# Reshaping a nanobody against a DUF4318 domain-containing protein from Bacillota

Target, the DUF4318 protein (possibly just one domain of it): MFKKSIWIPYEDSTVYPTVAKAQQAIIKYCEDNGFLYEFTADDEVVIDGIKHEIYRGYDSGSRGNYGIKCREK

Starting nanobody: EVQLVESGGGLVQPGGSLRLSCAASGFDFKYHDMSWVRQAPGKGLEWVATITFVEGPTYYVDSVKGRFTISRDNAKKSLYLQMNSLRAEDTAVYYCARLRGGSRGKYTLANILHRGQGTLVTVSS

Predicted complex (target, then binder):
Amino acid sequence: MFKKSIWIPYEDSTVYPTVAKAQQAIIKYCEDNGFLYEFTADDEVVIDGIKHEIYRGYDSGSRGNYGIKCREK
Amino acid sequence: EVQLVESGGGLVQPGGSLRLSCAASGFDFKYHDMSWVRQAPGKGLEWVATITFVEGPTYYVDSVKGRFTISRDNAKKSLYLQMNSLRAEDTAVYYCARLRGGSRGKYTLANILHRGQGTLVTVSS
Repeated sequence: MFKKSIWIPYEDSTVYPTVAKAQQAIIKYCEDNGFLYEFTADDEVVIDGIKHEIYRGYDSGSRGNYGIKCREK
Repeated sequence: EVQLVESGGGLVQPGGSLRLSCAASGFDFKYHDMSWVRQAPGKGLEWVATITFVEGPTYYVDSVKGRFTISRDNAKKSLYLQMNSLRAEDTAVYYCARLRGGSRGKYTLANILHRGQGTLVTVSS
């Protein structure tokens, strides 16, 4: 079974995302889509009751830009 | 167990100042938006102020703007409300509130996960 991943919109994609930038982007994504959220660590967030690991870094799918991804744990 | 314990209320004359404190325990304080809400005698709850956890933007109900300042100290797990230029209409029980994330109405009473027992502020001559 594959765990689901959510790529979070990240406007400053040439700038490495800090913890705060990633959390702000995830908050905006959740608010824009009507999802409830609760951060539980710098690299962990519960979205609609499902725990996710937060990845911040190089996004090979964007050809060298940085990205933010929430992966189901 | 989540606990929110307010303090610093009291009797003060119009134009005076008070500083409210809230000690938080039982949750990861630094990951939650926090609010002050109040209830005047015989009235319903009213939202007063919110401080967000990510980089700390603050928001206020219009009637307290310029007079009240919300702040937090994540290391002490504490929330504060500095109240200046107090008026009779500020008389209320003030509650510290932990907010739920993810609602567009997050500065409403519906977003409260937990609140404390309250601290009474009386503004009277």

The site combined a helical face of the target (Ala20, Gln23, Gln24, Ile27, Glu31) with a strand running from Tyr37 to Ala41 and the loop residues at either end. The nanobody's CDR1 lay against the strand, CDR2 mainly against the helix, and CDR3 reached both. Numbering is sequential along each chain and follows no antibody scheme.

All structures and binding outcomes here were computed, not measured, and reflect how a structure prediction model rated each variant's interface. Each design was made by changing the best nanobody so far, called the parent sequence, and was compared with it.

## 1. Lysine at 54

Lysine went in place of Val54, which rested on target Ala20 and Gln24. The predicted effect on binding was unfavorable. No reliable pose emerged, but a long, charged side chain plausibly fitted poorly where compact valine had met the helix.

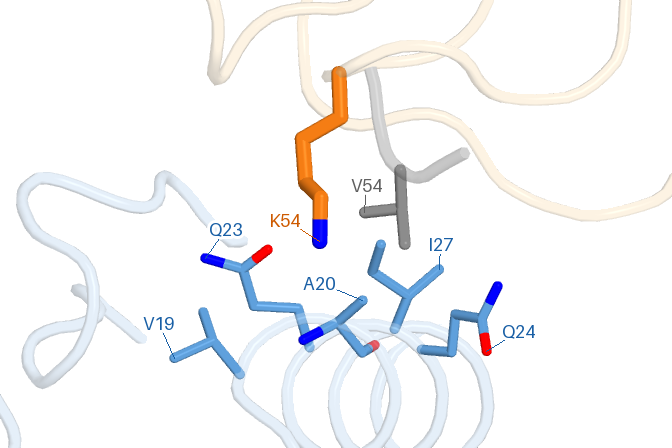
Lysine in place of Val54, overlaid on the parent's pose near target Ala20 and Gln24, with the old side chain gray, the new one orange and target residues blue. Only one of the repeated predictions is pictured each time, with dashes for its possible hydrogen bonds; some don't hold up in repeat predictions, and the text doesn't count them.

## 2. Phenylalanine at 31, isoleucine at 54, arginine at 101

This design put phenylalanine in place of Tyr31, isoleucine in place of Val54 and arginine in place of Gly101. Tyr31 had covered target Phe39, Thr40 and Ala41 and hydrogen-bonded to Asp42, while Gly101 shared a backbone hydrogen bond with target Tyr37. The computed verdict was a loss. The complex was too uncertain to interpret, and no single change could be blamed.

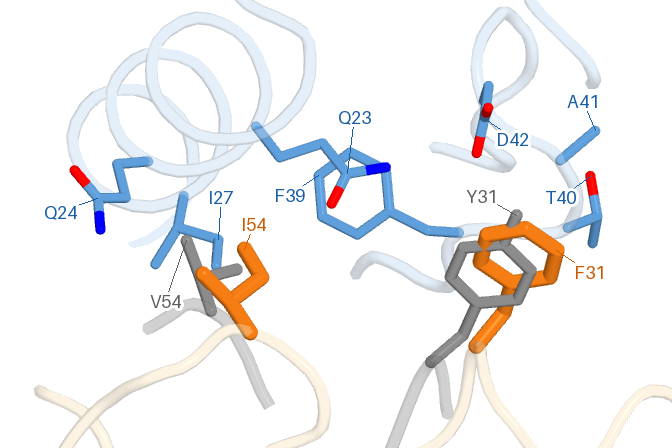
Phenylalanine in place of Tyr31 and isoleucine in place of Val54, with target Gln24, Phe39 and Asp42.

## 3. Isoleucine at 31 and 54, valine at 53

Isoleucine went in place of both Tyr31 and Val54, and valine in place of Phe53, whose ring lay against target Gln23, Ile27 and Phe39. The complex was predicted to be looser than with the parent sequence. Its geometry was unclear, though trading two rings for smaller, branched side chains may have left gaps.

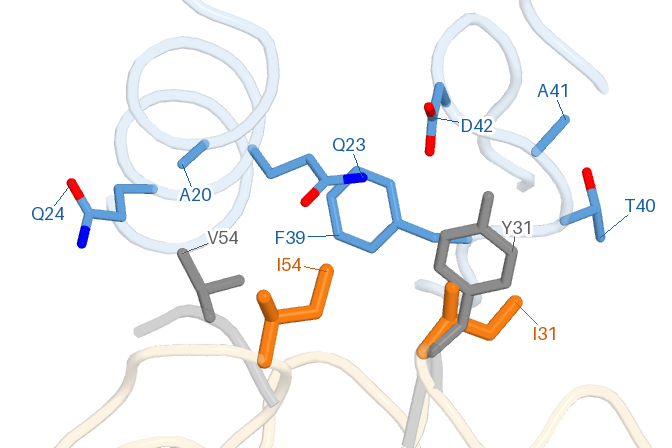
Isoleucine in place of Tyr31 and Val54, overlaid on the parent's pose near target Ala20, Gln24 and Phe39.

## 4. Tyrosine at 55

Tyrosine went in place of Glu55, which touched target Ala20 and hydrogen-bonded to Gln24. In the prediction, this made the nanobody less sticky toward the target. The model found no convincing placement, perhaps because a bulky ring could not reproduce glutamate's fit against the helix.

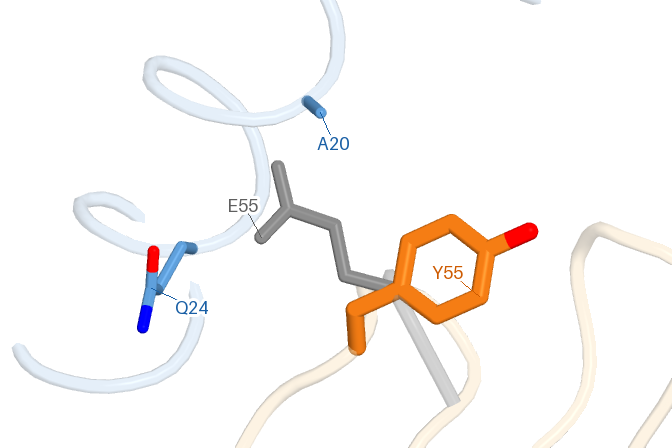
Tyrosine in place of Glu55, beside target Ala20 and Gln24.

## 5. Tyrosine at 100

Arg100 leaned on target Leu36. Introducing tyrosine in its place impaired predicted binding. The new contacts could not be established, but a rigid ring may have adapted to the strand's edge less well than a flexible chain.

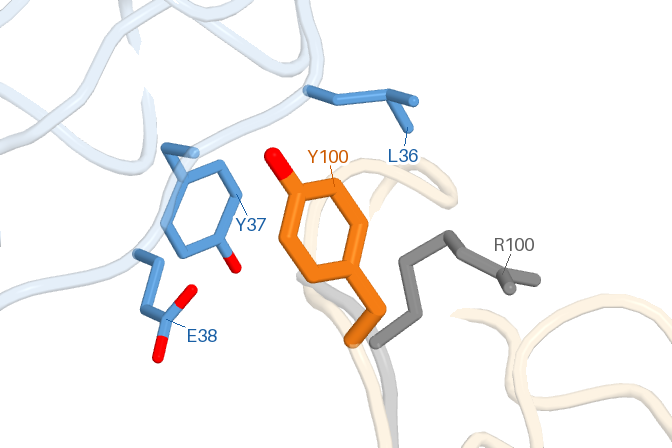
Tyrosine in place of Arg100, beside target Leu36, Tyr37 and Glu38.

## 6. Leucine at 54, tyrosine at 102, histidine at 104

Leucine went in place of the helix-facing Val54, tyrosine in place of Gly102 and histidine in place of Arg104. Gly102 had grazed target Phe35, Leu36 and Tyr37, and Arg104 had brushed target Glu31 and Asp32. For modelled binding, the combination was harmful. Without a trustworthy pose, crowding at 54 or 102 and the loss of a positive charge all remained possible causes.

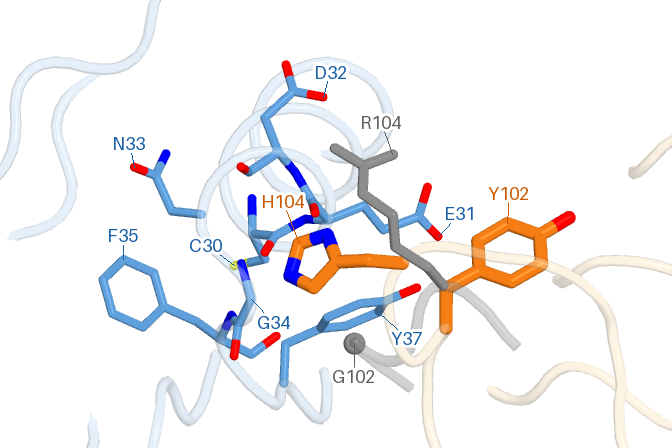
Tyrosine in place of Gly102 and histidine in place of Arg104, overlaid on the parent's pose near target Glu31, Asp32 and Phe35.

## 7. Phenylalanine at 31, alanine at 54, aspartate at 55

This design put phenylalanine in place of Tyr31, alanine in place of Val54 and aspartate in place of Glu55. The old residues had reached target Asp42 from CDR1, and Ala20 and Gln24 from CDR2. The computed call was unfavorable, and the binding mode was uncertain. All three side chains became shorter, so several contacts may have weakened together.

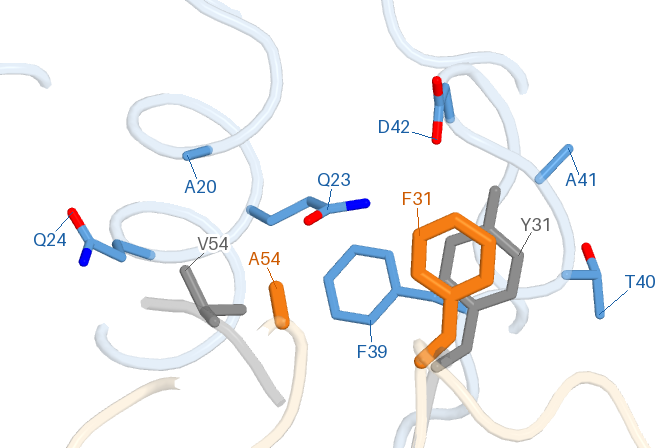
Phenylalanine in place of Tyr31 and alanine in place of Val54, overlaid on the parent's pose near target Ala20, Gln24 and Asp42.

## 8. Asparagine at 101

Asparagine went in place of Gly101, the backbone partner of target Tyr37. The verdict was a predicted loss, with no dependable pose. Asparagine can form backbone hydrogen bonds too, so the likelier problem was that this close approach needed glycine's small size or its unusual backbone angles.

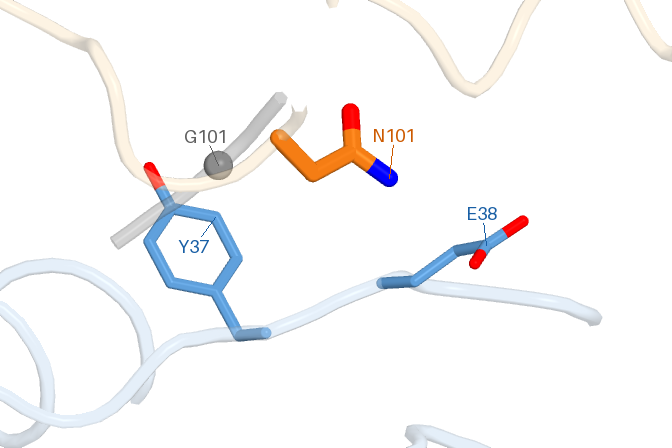
Asparagine in place of Gly101, beside target Tyr37 and Glu38.

## 9. Asparagine at 56

Asparagine went in place of Gly56, a CDR2 residue with no persistent target contact. The modelled complex was likely tighter, and this design became the parent sequence. Asn56 made no lasting contact either, and Glu55 lost its hydrogen bond to target Gln24, so the contacts did not explain the gain. Reduced loop flexibility was one possibility.

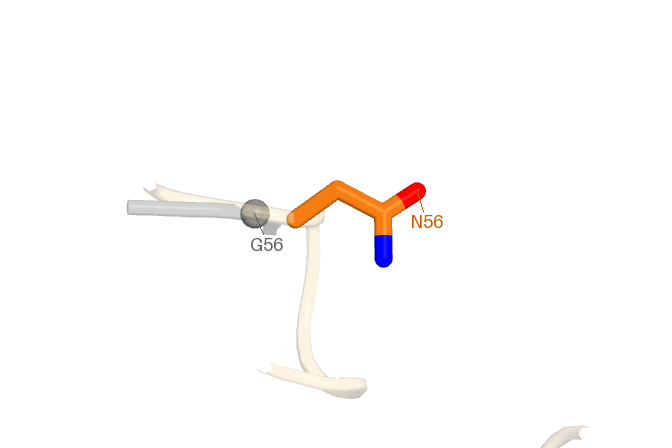
Asparagine in place of Gly56, with no target residue near enough to draw.

## 10. Glutamine at 100

Glutamine went in place of Arg100, which lay against target Leu36. The nanobody came out stickier in the prediction, and the change was carried forward. Gln100 kept the Leu36 contact and added a hydrogen bond to the backbone of target Tyr37, while Glu55 regained its bond to target Gln24. A slim, flexible amide probably suited the exposed strand backbone better than arginine or tyrosine did.

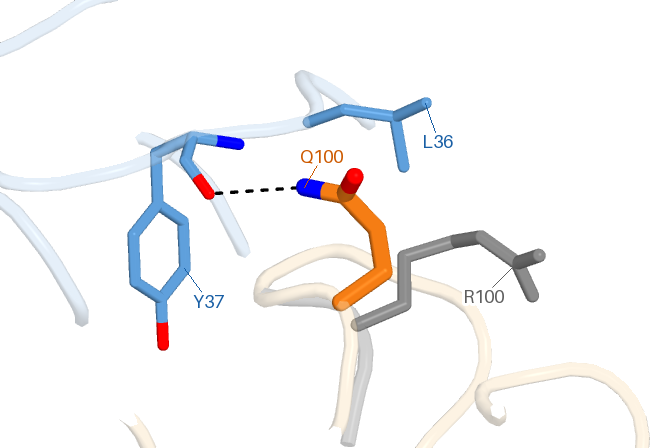
Glutamine in place of Arg100, beside target Leu36 and Tyr37.

## 11. Histidine at 54, valine at 101, lysine at 102

Histidine went in place of Val54, valine in place of Gly101 and lysine in place of Gly102. Val54 had sat on the target helix, and both glycines ran beside target Tyr37. Introduced together, these changes severely impaired predicted binding. No credible pose remained. Branched valine may have disrupted the backbone pairing at 101, though the other changes could also have contributed.

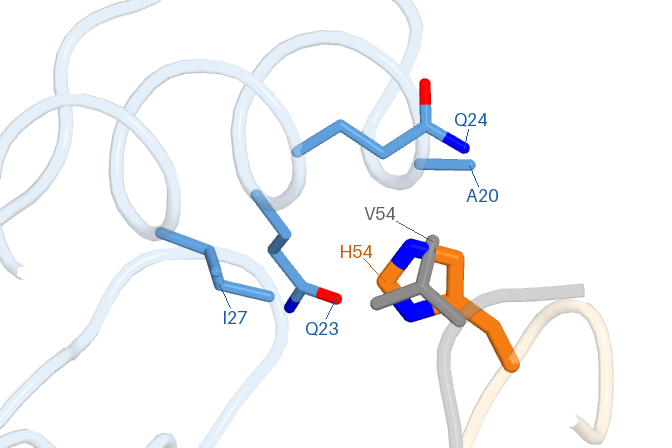
Histidine in place of Val54, beside target Ala20, Gln23, Gln24 and Ile27.

## 12. Phenylalanine at 31

Phenylalanine alone went in place of Tyr31, which hydrogen-bonded to both the side chain and backbone of target Asp42. For predicted binding, this was essentially inconsequential, and the parent sequence kept tyrosine. Phe31 lost those bonds but still covered target Phe39, Thr40 and Ala41, suggesting that the hydroxyl added little.

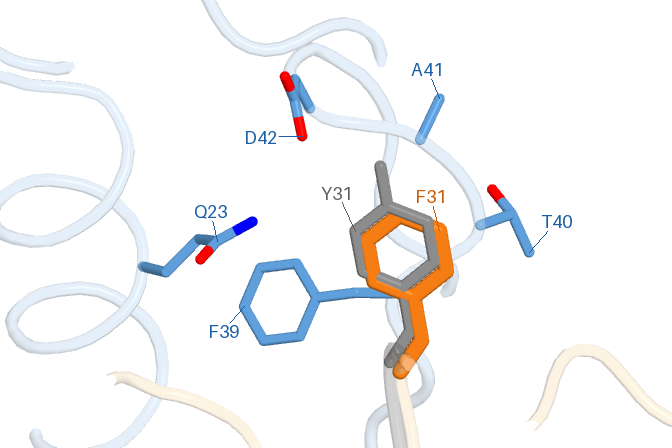
Phenylalanine in place of Tyr31, beside target Phe39, Thr40, Ala41 and Asp42.

## 13. Glycine at 31

Glycine went in place of Tyr31, which spanned target Phe39 through Asp42. The computed call was strongly unfavorable, and the nanobody could no longer be placed reliably. Set beside design 12, this pointed to the ring's packing as the main contribution, although glycine may also have loosened CDR1.

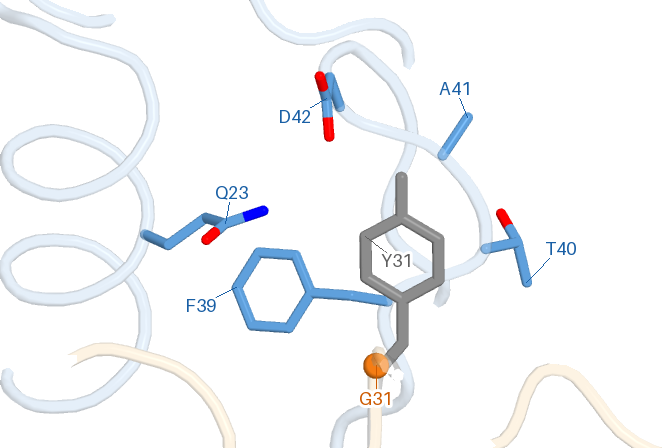
Glycine in place of Tyr31, overlaid on the parent's pose near target Phe39 through Asp42.

## 14. Phenylalanine at 31, lysine at 98, glutamate at 103

This design put phenylalanine in place of Tyr31, lysine in place of Arg98 and glutamate in place of Ser103. Arg98 had formed a salt bridge with target Glu38, and Ser103 had lightly touched target Glu31 and Leu36. The verdict was a large predicted loss, with no clear pose. Since Phe31 alone was tolerated, suspicion fell on the other two. Lysine lacks arginine's reach and forked geometry, and glutamate could have repelled target Glu31.

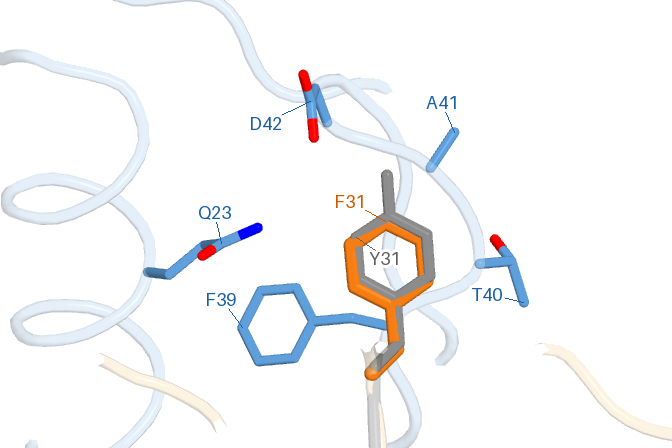
Phenylalanine in place of Tyr31, one of this design's changes, near target Phe39 and Asp42.

## 15. Aspartate at 55 and 102, alanine at 101

Aspartate went in place of both Glu55 and Gly102, and alanine in place of Gly101. Glu55 had bonded to target Gln24 and Gly101 to target Tyr37, while Gly102 skimmed target Glu31 and Phe35 through Tyr37. The complex was predicted to be far looser. Its structure was uncertain, but crowding at the glycines, a shorter reach at 55 or added negative charge near target Glu31 could each have mattered.

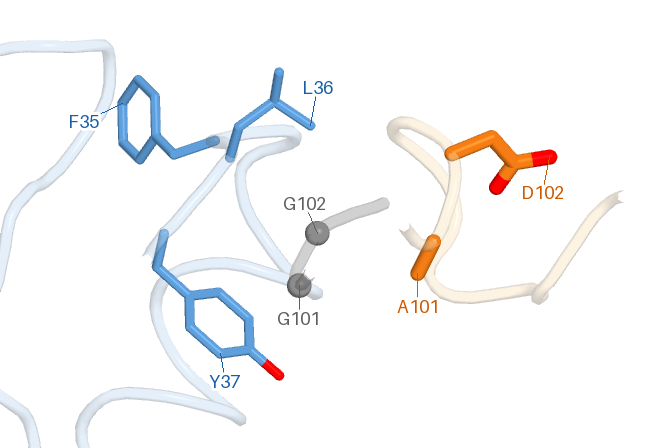
Alanine in place of Gly101 and aspartate in place of Gly102, overlaid on the parent's pose near target Phe35, Leu36 and Tyr37.

## 16. Proline at 103

Proline went in place of Ser103, which only brushed target Glu31 and Leu36. This rendered the modelled nanobody stickier, and the change joined the parent sequence. Pro103 settled against target Gly34. Its ring probably fitted the surface that glycine left open, and may also have stiffened CDR3 in a useful shape.

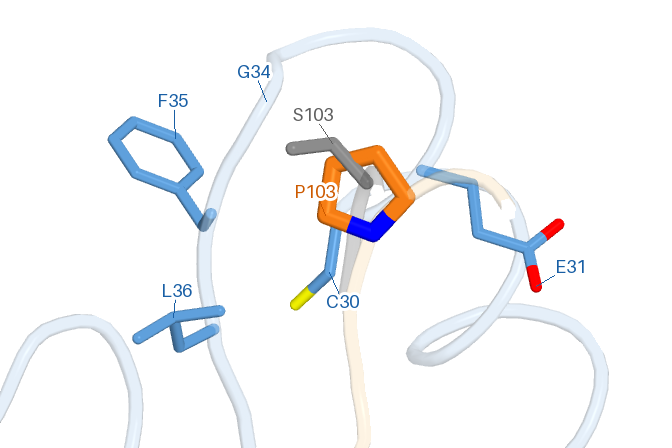
Proline in place of Ser103, beside target Glu31, Gly34 and Leu36.

## 17. Glycine at 104 and 108, arginine at 111

Glycine went in place of both Arg104 and Thr108, and arginine in place of Asn111. None of the old residues consistently touched the target in this parent. Together, the changes improved predicted binding, and all three were kept. The glycines made no stable contact and Arg111 only grazed target Tyr37, too little to explain the gain. An effect on CDR3's shape was possible, but no one change could be credited.

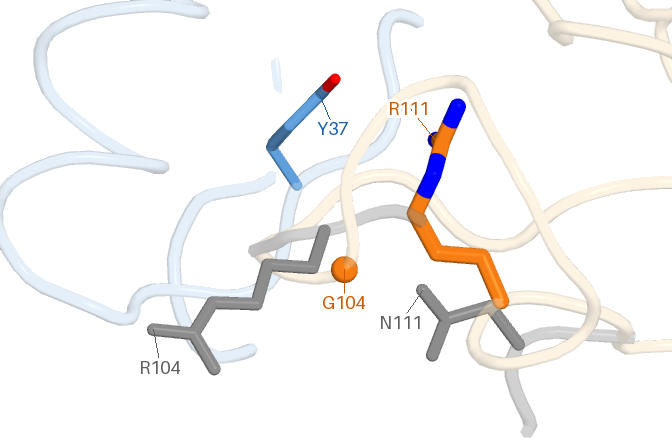
Arginine in place of Asn111 and glycine in place of Arg104, with target Tyr37.

## 18. Threonine at 32

Threonine went in place of His32, which lay against target Glu38 and hydrogen-bonded to it. For computed binding, the change made little difference, and histidine stayed. Thr32 had no regular target contact, and the salt bridge from nanobody Lys106 to target Glu31 also disappeared. Both interactions seemed dispensable here, the first perhaps because nanobody Arg98 still engaged Glu38.

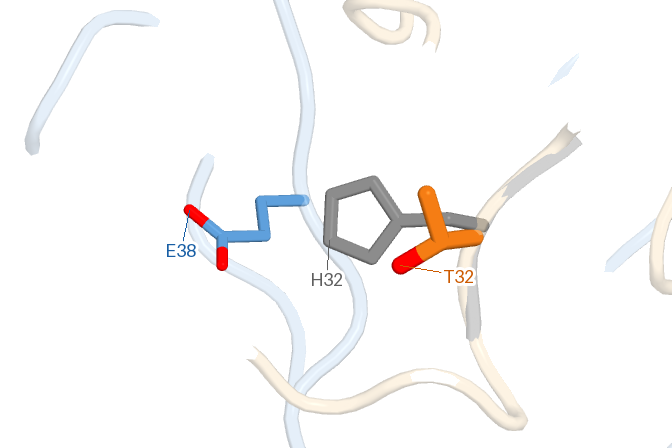
Threonine in place of His32, beside target Glu38.

## 19. Tryptophan at 53

Tryptophan went in place of Phe53, which sat among target Gln23, Ile27 and Phe39. The predicted effect was strongly unfavorable. No well-defined complex emerged, and the larger indole was probably too big for this spot between helix and strand.

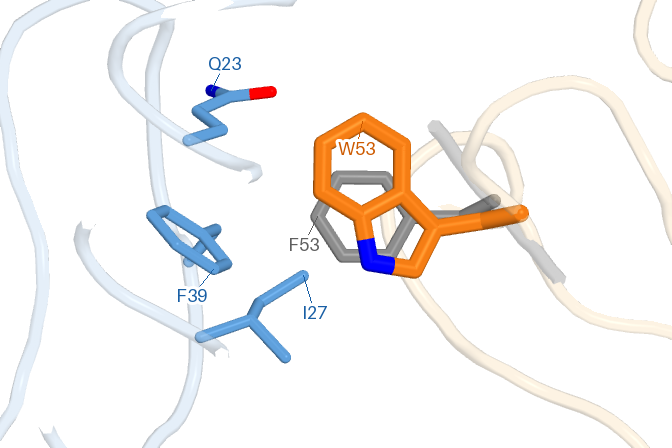
Tryptophan in place of Phe53, beside target Gln23, Ile27 and Phe39.

## The best design and what this target wants

Design 17 was the best overall, with far better predicted binding than the start. It carried Asn56, Gln100, Pro103, Gly104, Gly108 and Arg111.

Final nanobody: EVQLVESGGGLVQPGGSLRLSCAASGFDFKYHDMSWVRQAPGKGLEWVATITFVENPTYYVDSVKGRFTISRDNAKKSLYLQMNSLRAEDTAVYYCARLQGGPGGKYGLARILHRGQGTLVTVSS

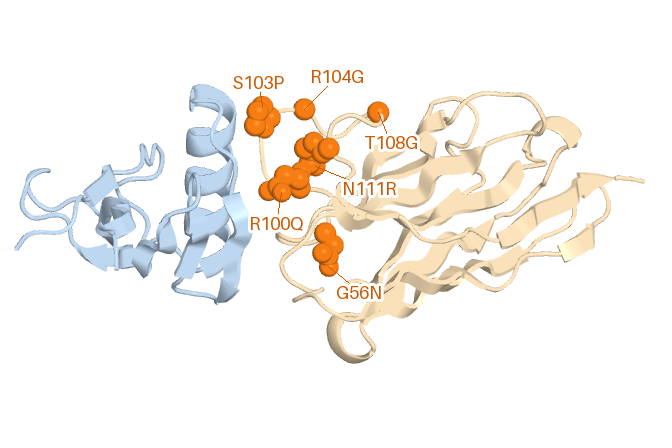
The whole final complex, with the target pale blue, the nanobody pale orange and the side chains that differ from the start as orange spheres.

The predictions favored two aromatic anchors on the binder: tyrosine or phenylalanine at 31 over target Phe39 through Ala41, and phenylalanine at 53 against target Gln23, Ile27 and Phe39. Compact Val54 and flexible Glu55 suited the helix around target Ala20, although Glu55's hydrogen bond to Gln24 was absent from the final model.

Along the strand, they favored glutamine at 100 and glycine at 101, both bonding to the backbone of target Tyr37, with proline at 103 against target Gly34. Arg98 paired with target Glu38 and looked worth keeping, though it was never changed alone. The contacts from binder His32 and Lys106 appeared less important, while loop positions with little or no target contact offered gains.

The predictions argued against removing the ring at 31, enlarging it at 53, or putting lysine at 54 or tyrosine at 55 or 100. Every design that replaced Gly101 or Gly102 also fared worse, as did those adding an acid near target Glu31, although the evidence on Gly102 and the acids came only from combined changes.